The binder covers a helical surface on one face of the target, with a short loop at its edge. A strip of small nonpolar side chains runs along the helices, with basic residues on one side of it and acidic residues on the other. The target is a nucleotidyltransferase domain-containing protein from Chloroflexota, and the binder is a nanobody. Every structure and every binding outcome described here is computed; none has been measured.

Target sequence: MISPEKMAEYRRTAQKRQATAVAKLDERFALGQTIARELADLLRADFGAEQVFLFGSLTDRDLFHTRSDIDLAAWGIAEGRYLAAVAAVTGHQTAFSVDLVRLVETEGIAL

Starting nanobody sequence: EVQLVESGGGVVQPGGSLRLSCVASRIPVEDYIWAWYRQTPGNQRDWLATIEDDDETSYADSVKGRFTVSRDNAKNTVYLQMNSLRPEDTALYYCRDLVYNYWGQGTLVTVSS

Predicted structure:
Amino acid sequence: MISPEKMAEYRRTAQKRQATAVAKLDERFALGQTIARELADLLRADFGAEQVFLFGSLTDRDLFHTRSDIDLAAWGIAEGRYLAAVAAVTGHQTAFSVDLVRLVETEGIAL
Amino acid sequence: EVQLVESGGGVVQPGGSLRLSCVASRIPVEDYIWAWYRQTPGNQRDWLATIEDDDETSYADSVKGRFTVSRDNAKNTVYLQMNSLRPEDTALYYCRDLVYNYWGQGTLVTVSS
């Protein structure tokens, strides 16, 4: 038989577990953003990237979950260097999976 | 109803220190999990530090070693001690109760040379 006091204790424990999960997700989100900045620096310094963008769930804490990847897009990497850049960012660490998208130039006519 | 009131913000020079306070009403500070966040214009709130009900703490890399979260159960208050402040620490700072998901109104910290 579960008493009202025991049931309240179980609800309290569940609430604390949920709060702990939120705290761990905050920590992981912050770590992911730190790693993304390190990877952007690597892409600029070692692969000639001119601009690097973060996209996906690391841009919005409300979209973020425990299995979220680091999603990067880069402009300015030479075609012959792209596969090496992918290998460098995907092999940099193991806490997150990393995706790198190559941005291609889109040339318009100035009006 | 639960109210969280931050205070202690202000203007400080780079390298300076401030201590922020978060006074909680109607929930005991010692029984819950608390976190500090900060926000700059046009951006979402960034997590900084957490203190759990067993006093275990964690910090974002950007503030680790400079900021310390603590609590004073007698005053029902959570603190954020901020040392070695930098211009990039300029933000609106919030405390949050993670158990009931209450937020304070924020206190402004400005670090300028």
């Amino acid at each position: 038989m579960i008493s009202p006091e025991k049931m309240a204790e179980y609800r309290r424990t569940a609430q604390k577990r949920q709060a702990t999960a939120v705290a761990k997700l905050d920590e992981r989100f912050a770590l992911g953003q730190t790693i993304a900045r390190e990877l952007a620096d690597l892409l600029r310094a070692d692969f000639g990237a001119e601009q690097v963008f973060l996209f996906g769930s690391l841009t919005d804490r409300d979209l973020f979950h425990t299995r979220s990847d680091i999603d990067l897009a880069a402009w300015g990497i030479a075609e012959g260097r792209y596969l090496a850049a992918v290998a460098a960012v995907t092999g940099h660490q193991t806490a997150f999976s990393v995706d790198l998208v190559r941005l291609v130039e889109t040339e318009g006519i100035a009006l | 109803e639960v109210q969280l009131v931050e205070s202690g913000g202000g203007v400080v020079q780079p390298g300076g220190s401030l201590r922020l306070s978060c006074v909680a009403s109607r929930i005991p500070v010692e029984d819950y999990i608390w976190a500090w966040y900060r926000q700059t214009p046009g951006n979402q709130r960034d997590w900084l530090a957490t203190i759990e009900d067993d006093d275990e703490t964690s910090y974002a890399d950007s503030v680790k070693g400079r900021f310390t979260v603590s609590r004073d159960n007698a005053k029902n208050t959570v603190y954020l001690q901020m040392n070695s402040l930098r211009p990039e620490d300029t933000a609106l700072y919030y405390c949050r109760d993670l158990v009931y998901n209450y937020w304070g109104q924020g206190t402004l910290v400005t670090v300028s040379s």

Residues are numbered sequentially along each chain, so nanobody positions may differ from those in standard antibody schemes.

In the starting model, binder L98, in CDR3, lies against target A19 and A23. Binder D53, in CDR2, forms a salt bridge with target K16. The framework contributes too: binder Y37 hydrogen-bonds to target D26, W47 packs against D26, E27 and A30, and the side chain of Q44 hydrogen-bonds to the backbone of T59 and R61. This design is the first current lead.

## Step 1: Y to S at position 100

The mutation is Y to S at position 100, in CDR3. In the current lead, Y100 rests its aromatic ring against target Q15.

Predicted binding strength for the Y100S variant seems level with that of the current lead, which stays in place. S100 makes no lasting contact with the target. The likely reading is that the ring's contact with Q15 contributes little overall.

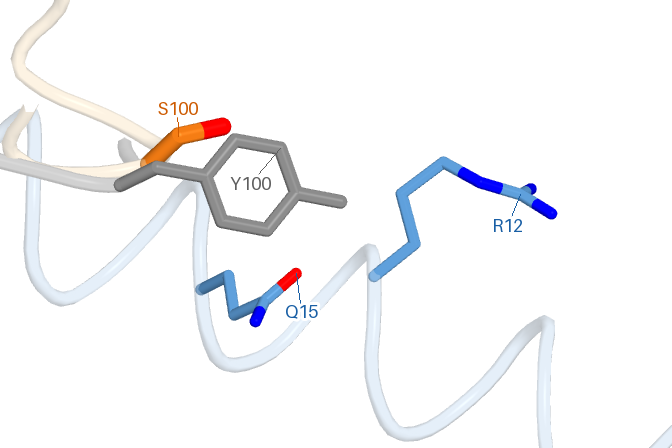
Y to S at position 100, with the old side chain in gray, the new one in orange and target residues R12 and Q15 in blue. Only one of the repeated predictions is pictured each time, with dashes for its possible hydrogen bonds; some don't hold up in repeat predictions, and the text doesn't count them.

## Step 2: D to Y at position 53, L to G at position 98

Two mutations come together. D53, in CDR2, holds the salt bridge with target K16, and L98, in CDR3, packs against target A19 and A23.

Predicted binding after D53Y and L98G is far worse than that of the current lead, which is kept. The model places neither new side chain reliably, so their contacts cannot be read. The pair removes both a negative charge facing a lysine and a nonpolar side chain facing alanines. Either loss could plausibly hurt, and this step cannot separate them.

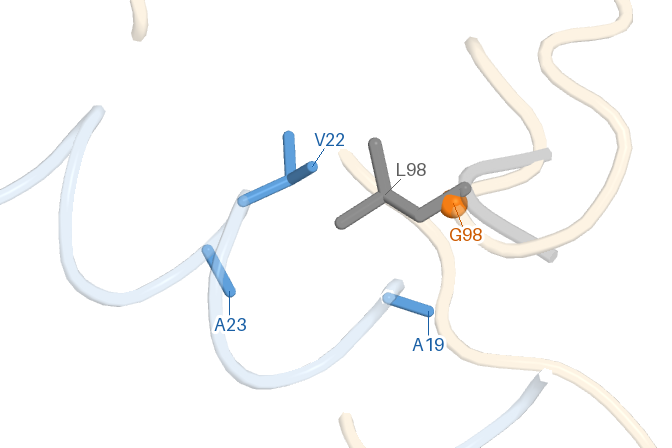
L to G at position 98, laid onto the earlier design's pose, with target residues A19, V22 and A23.

## Step 3: P to T at position 28, E to D at position 52

P28, in CDR1, has no lasting contact with the target. E52, in CDR2, only grazes target T20. The mutations are P to T at 28 and E to D at 52, which keeps the negative charge on a shorter side chain.

According to the prediction, P28T and E52D together make the binder better at holding the target, and the double variant becomes the current lead. Neither T28 nor D52 makes a lasting target contact, so the contacts do not explain the gain. Nor can it be assigned to one mutation.

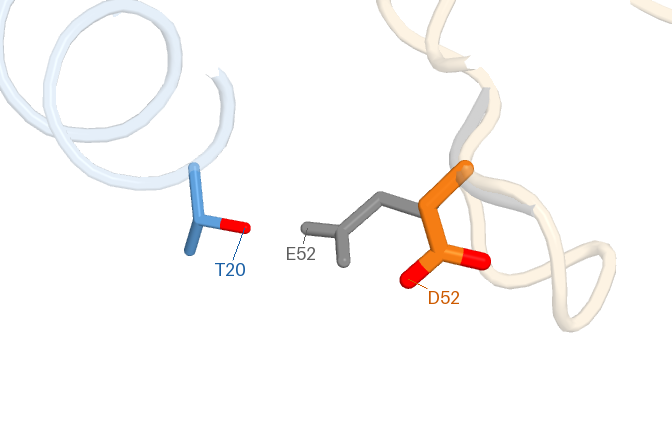
E to D at position 52, with target residue T20.

## Step 4: R to Y at position 96

R96 sits at the start of CDR3 and makes only slight contact with target V22. The mutation to Y replaces a positively charged side chain with an aromatic one.

The R96Y variant is predicted to lose a large part of its affinity for the target, so the current lead stands. The new side chain has no reliable position in the model. So slight a contact with V22 does not account for so large a drop; R96 may matter more for supporting the binder's own loop, though the target contacts cannot show this.

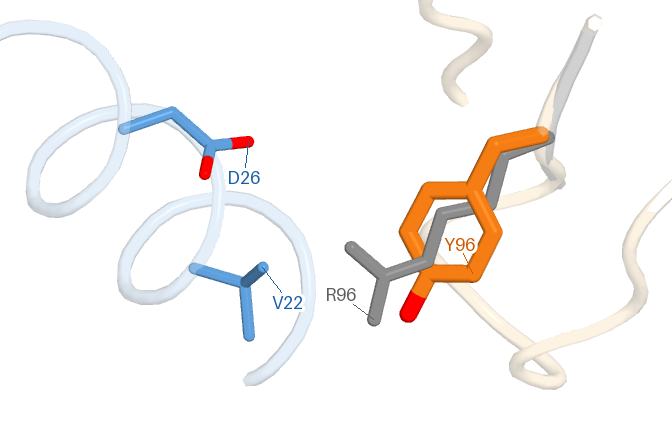
R to Y at position 96, laid onto the earlier design's pose, with target residues V22 and D26.

## Step 5: L to I at position 98

L98 packs against target A19 and A23. The mutation to I keeps the side chain nonpolar and about the same size, but moves its branch closer to the backbone.

Predicted binding strength for the L98I variant seems lower than that of the current lead, which is retained. I98 still packs against A19 and A23 and also reaches V22, so the listed contacts do not explain the loss. The change in side-chain shape is a possible cause.

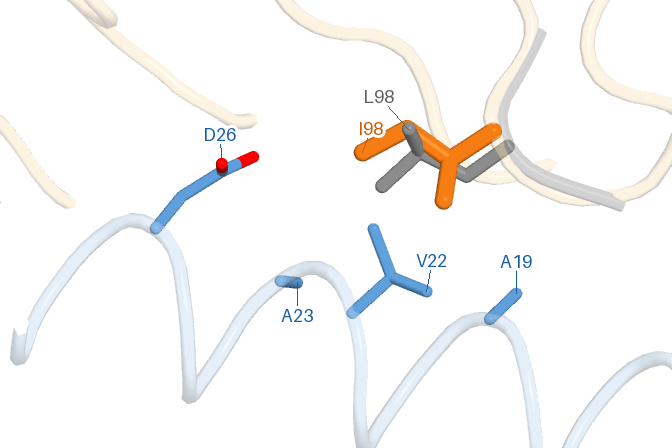
L to I at position 98, with target residues A19, V22, A23 and D26.

## Step 6: L to W at position 98

The same leucine, still packed on target A19 and A23, is now replaced by W, which is nonpolar in character but much larger.

Predicted binding after L98W is far worse than that of the current lead, which does not change. The model gives W98 no dependable placement. Its bulk is probably too great for the space that leucine occupies.

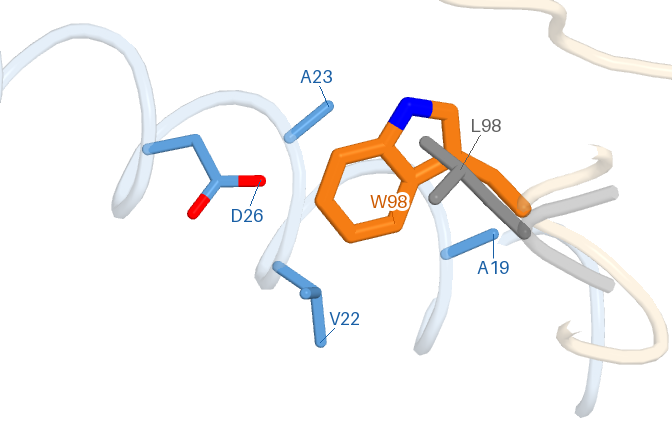
L to W at position 98, with target residues A19, V22, A23 and D26.

## Step 7: V to N at position 99

V99, the CDR3 neighbor of L98, packs against target Q15. The mutation to N swaps a nonpolar side chain for a polar one of similar size.

According to the prediction, V99N makes the binder better at holding the target, and this variant becomes the current lead. N99 packs against A19 instead of Q15, while the unchanged L98 now also packs against V22. A polar side chain may suit this position better, since polar Q15 and charged K16 lie close by.

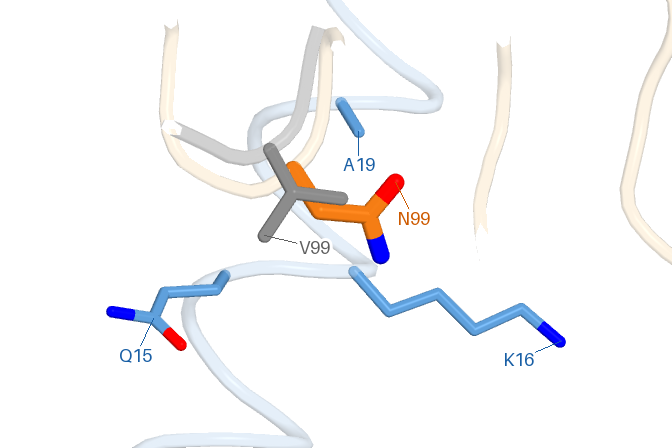
V to N at position 99, with target residues Q15, K16 and A19.

## Step 8: D to E at position 53

D53 forms the salt bridge with target K16. The mutation to E lengthens the side chain and preserves its negative charge.

The D53E variant is predicted to keep the affinity of the current lead, which remains the reference. E53 forms the same salt bridge with K16. The charge appears to matter more here than the exact length of the side chain.

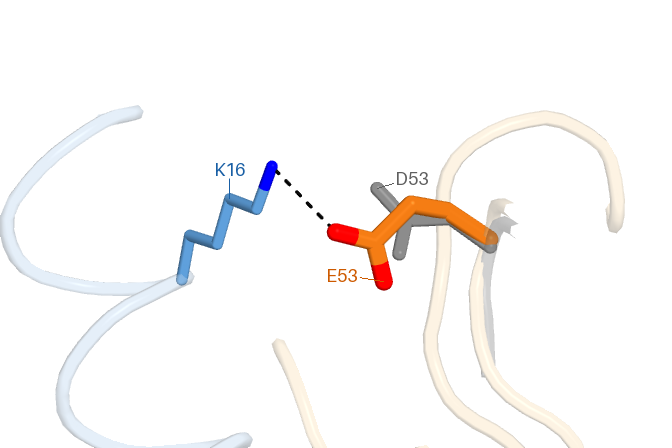
D to E at position 53, with target residue K16.

## Step 9: N to H at position 99

N99, carried in the current lead, packs against target A19. The mutation to H introduces a larger ring that is still polar.

Predicted binding strength for the N99H variant seems level with that of the current lead, so N99 stays. H99 keeps the contact with A19 and adds one with K16. The extra contact brings no predicted gain, perhaps because a ring that can itself carry positive charge is a poor partner for a lysine.

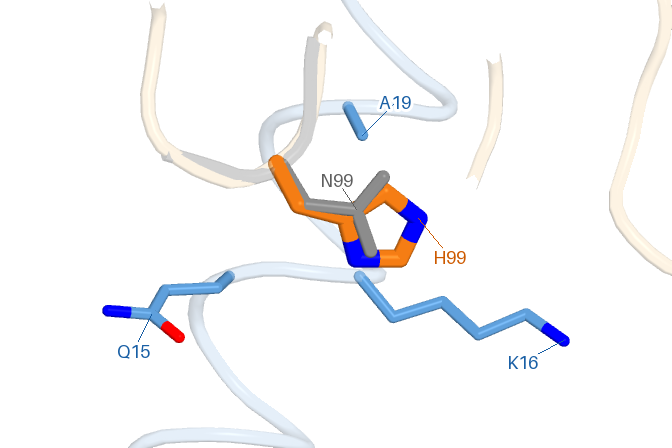
N to H at position 99, with target residues Q15, K16 and A19.

## Step 10: Y to S at position 100, on the newer lead

The mutation from the first step is tried again in a changed background. Y100 now hydrogen-bonds to target Q15 as well as packing on it.

Predicted binding after Y100S is on par with that of the current lead, which keeps its tyrosine. S100 has no lasting target contact, but N99 shifts from A19 to Q15, where it packs and hydrogen-bonds to the backbone. Q44 gains packing on F29, while S58 loses its packing on E27 and D61 its hydrogen bond to T34. These gains and losses may roughly cancel.

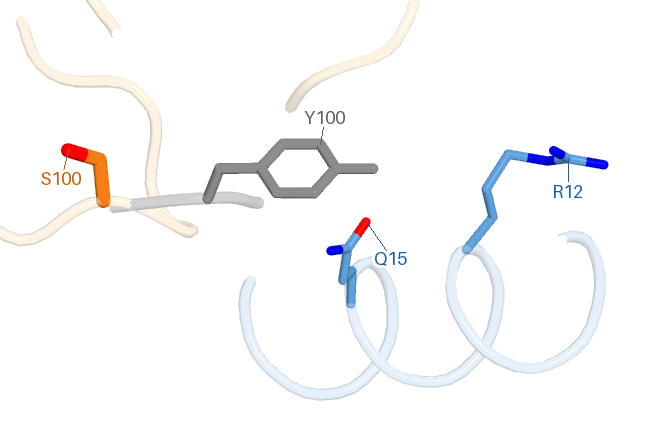
Y to S at position 100 in the newer lead, with target residues R12 and Q15.

## Step 11: R to L at position 96

R96 still makes only slight contact with target V22. The mutation to L removes its charge and leaves a nonpolar side chain.

According to the prediction, R96L makes the binder far worse at holding the target, and the current lead is unchanged. L96 has no lasting target contact. As with R96Y, the positive charge is lost, which may be what matters, but the contacts do not show why.

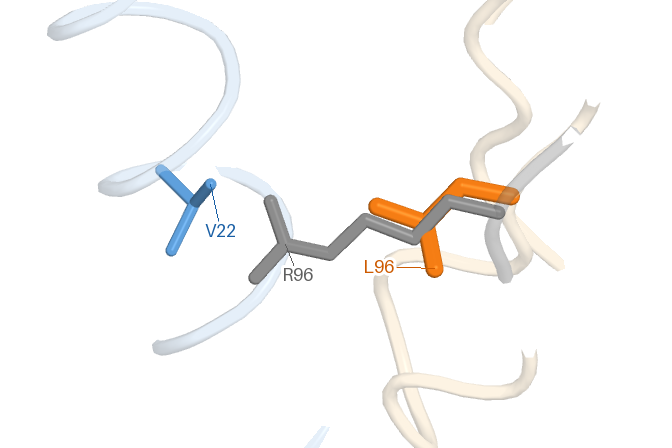
R to L at position 96, with target residue V22.

## Step 12: L to A at position 98

In the current lead, L98 packs against target A19, V22 and A23. The mutation to A keeps the position nonpolar but cuts the side chain short.

The L98A variant is predicted to lose much of its affinity for the target, so L98 stays. A98 still packs on A19 but no longer on V22 or A23. The small side chain probably leaves part of the nonpolar patch uncovered.

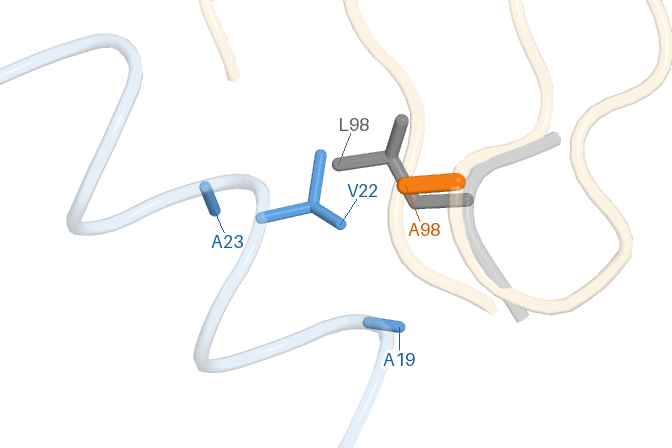
L to A at position 98, with target residues A19, V22 and A23.

## Step 13: R to I at position 96, N to I at position 99

Two CDR3 mutations are made together. R96 lightly touches target V22, and N99 packs against A19. Both become isoleucine.

Predicted binding strength for the R96I and N99I variant seems far lower than that of the current lead, which is kept. Neither isoleucine is placed with confidence. Loss of the charge at 96 could account for the drop, as other uncharged replacements there also fare badly, but the share due to N99I remains unknown.

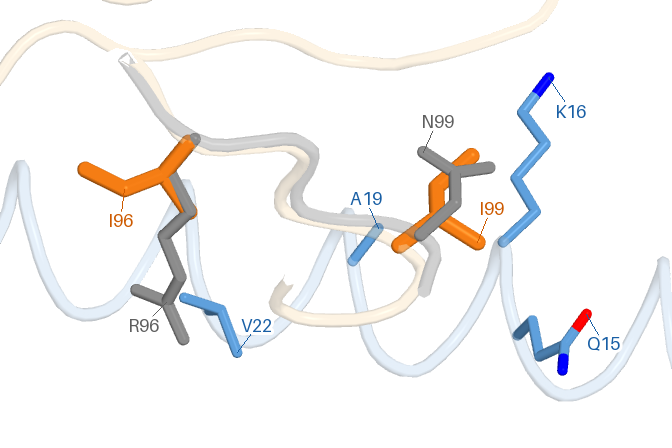
N to I at position 99 and R to I at position 96, laid onto the earlier design's pose, with target residues Q15, K16, A19 and V22.

## Step 14: Y to S at position 32

Y32, in CDR1, packed on target R12 in the starting model but has no lasting target contact in the current lead. The mutation to S replaces a large aromatic side chain with a small polar one.

Predicted binding after Y32S is better than that of the current lead, and the variant takes its place. S32 has no lasting target contact either, so the contacts leave the gain unexplained. A large ring without a partner may simply be no asset here.

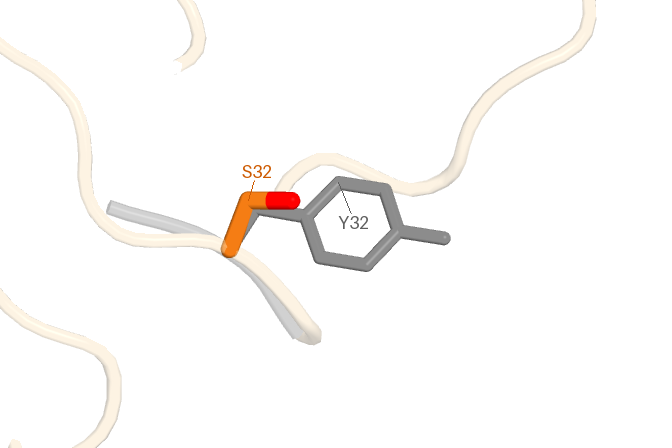
Y to S at position 32, with no target residue close enough to be drawn.

## Step 15: T to I at position 57

T57, in CDR2, has no lasting contact with the target. The mutation to I makes the side chain larger and fully nonpolar.

According to the prediction, T57I makes the binder no better or worse at holding the target, and T57 stays in the current lead. I57 also lacks a lasting target contact, which fits the absence of a clear effect.

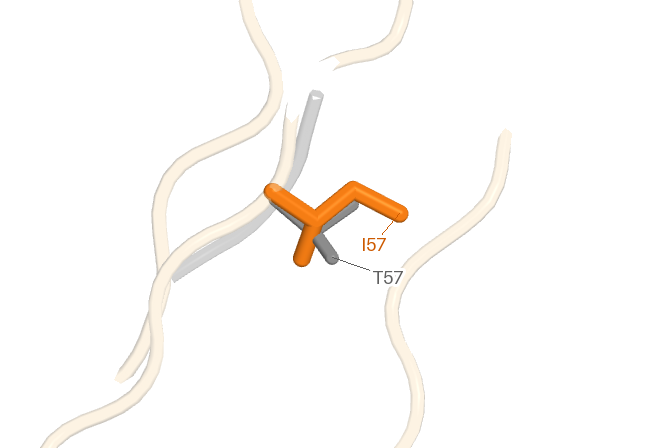
T to I at position 57, with no target residue close enough to be drawn.

## Step 16: L to H at position 98

L98 packs against target A19, V22 and A23. The mutation to H brings a polar ring into this nonpolar setting.

The H98 variant is predicted to lose affinity for the target, leaving the current lead in place. H98 keeps all three packing contacts and adds a hydrogen bond to target D26. The new bond apparently does not repay the cost of placing a polar group against a nonpolar patch.

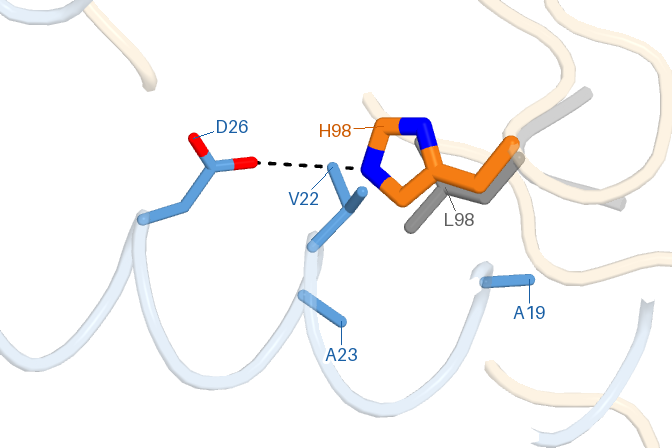
L to H at position 98, with target residues A19, V22, A23 and D26.

## The final design

The best design overall is the lead from step 14. It carries P28T, E52D, V99N and Y32S, and its predicted binding is far better than that of the starting nanobody. The model of its interface is only moderately confident.

Final nanobody sequence: EVQLVESGGGVVQPGGSLRLSCVASRITVEDSIWAWYRQTPGNQRDWLATIDDDDETSYADSVKGRFTVSRDNAKNTVYLQMNSLRPEDTALYYCRDLNYNYWGQGTLVTVSS

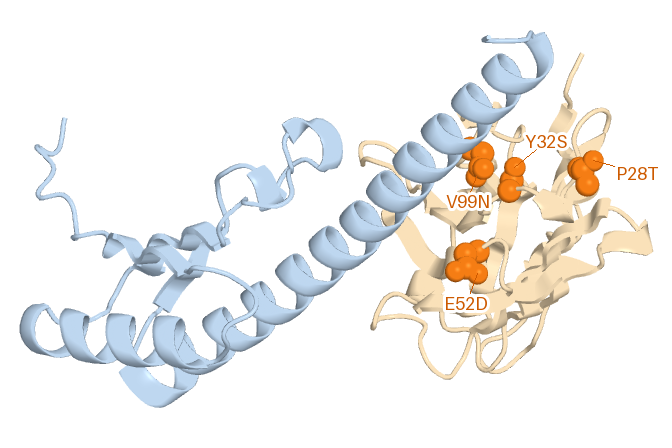
The whole final complex, with the target in pale blue, the binder in pale orange and the side chains that differ from the start as orange spheres.

## What this target wants from a binder

The predictions favor leucine at binder position 98, set against target A19, V22 and A23. Alanine, tryptophan, isoleucine and histidine all fare worse there, so the advice is to avoid side chains that are too small, too bulky or polar, and not to assume that another nonpolar residue of equal size will do.

At position 53, they favor a negative charge facing target K16, on either aspartate or glutamate. Tyrosine there was tried only alongside L98G, so its own effect is unknown.

Position 96 is best left as arginine. Every uncharged replacement tried is predicted to be far worse, although isoleucine came with a second mutation and the direct target contact is slight.

At position 99, asparagine is favored over valine, and histidine does about as well. Position 100 tolerates either tyrosine or serine. Serine is preferred to tyrosine at 32, while the benefit of T28 and D52 is known only for the pair.

Framework residues Y37, Q44 and W47 hold the acidic and loop side of the site in the model. They were never varied, so keeping them is a cautious choice, not a tested rule.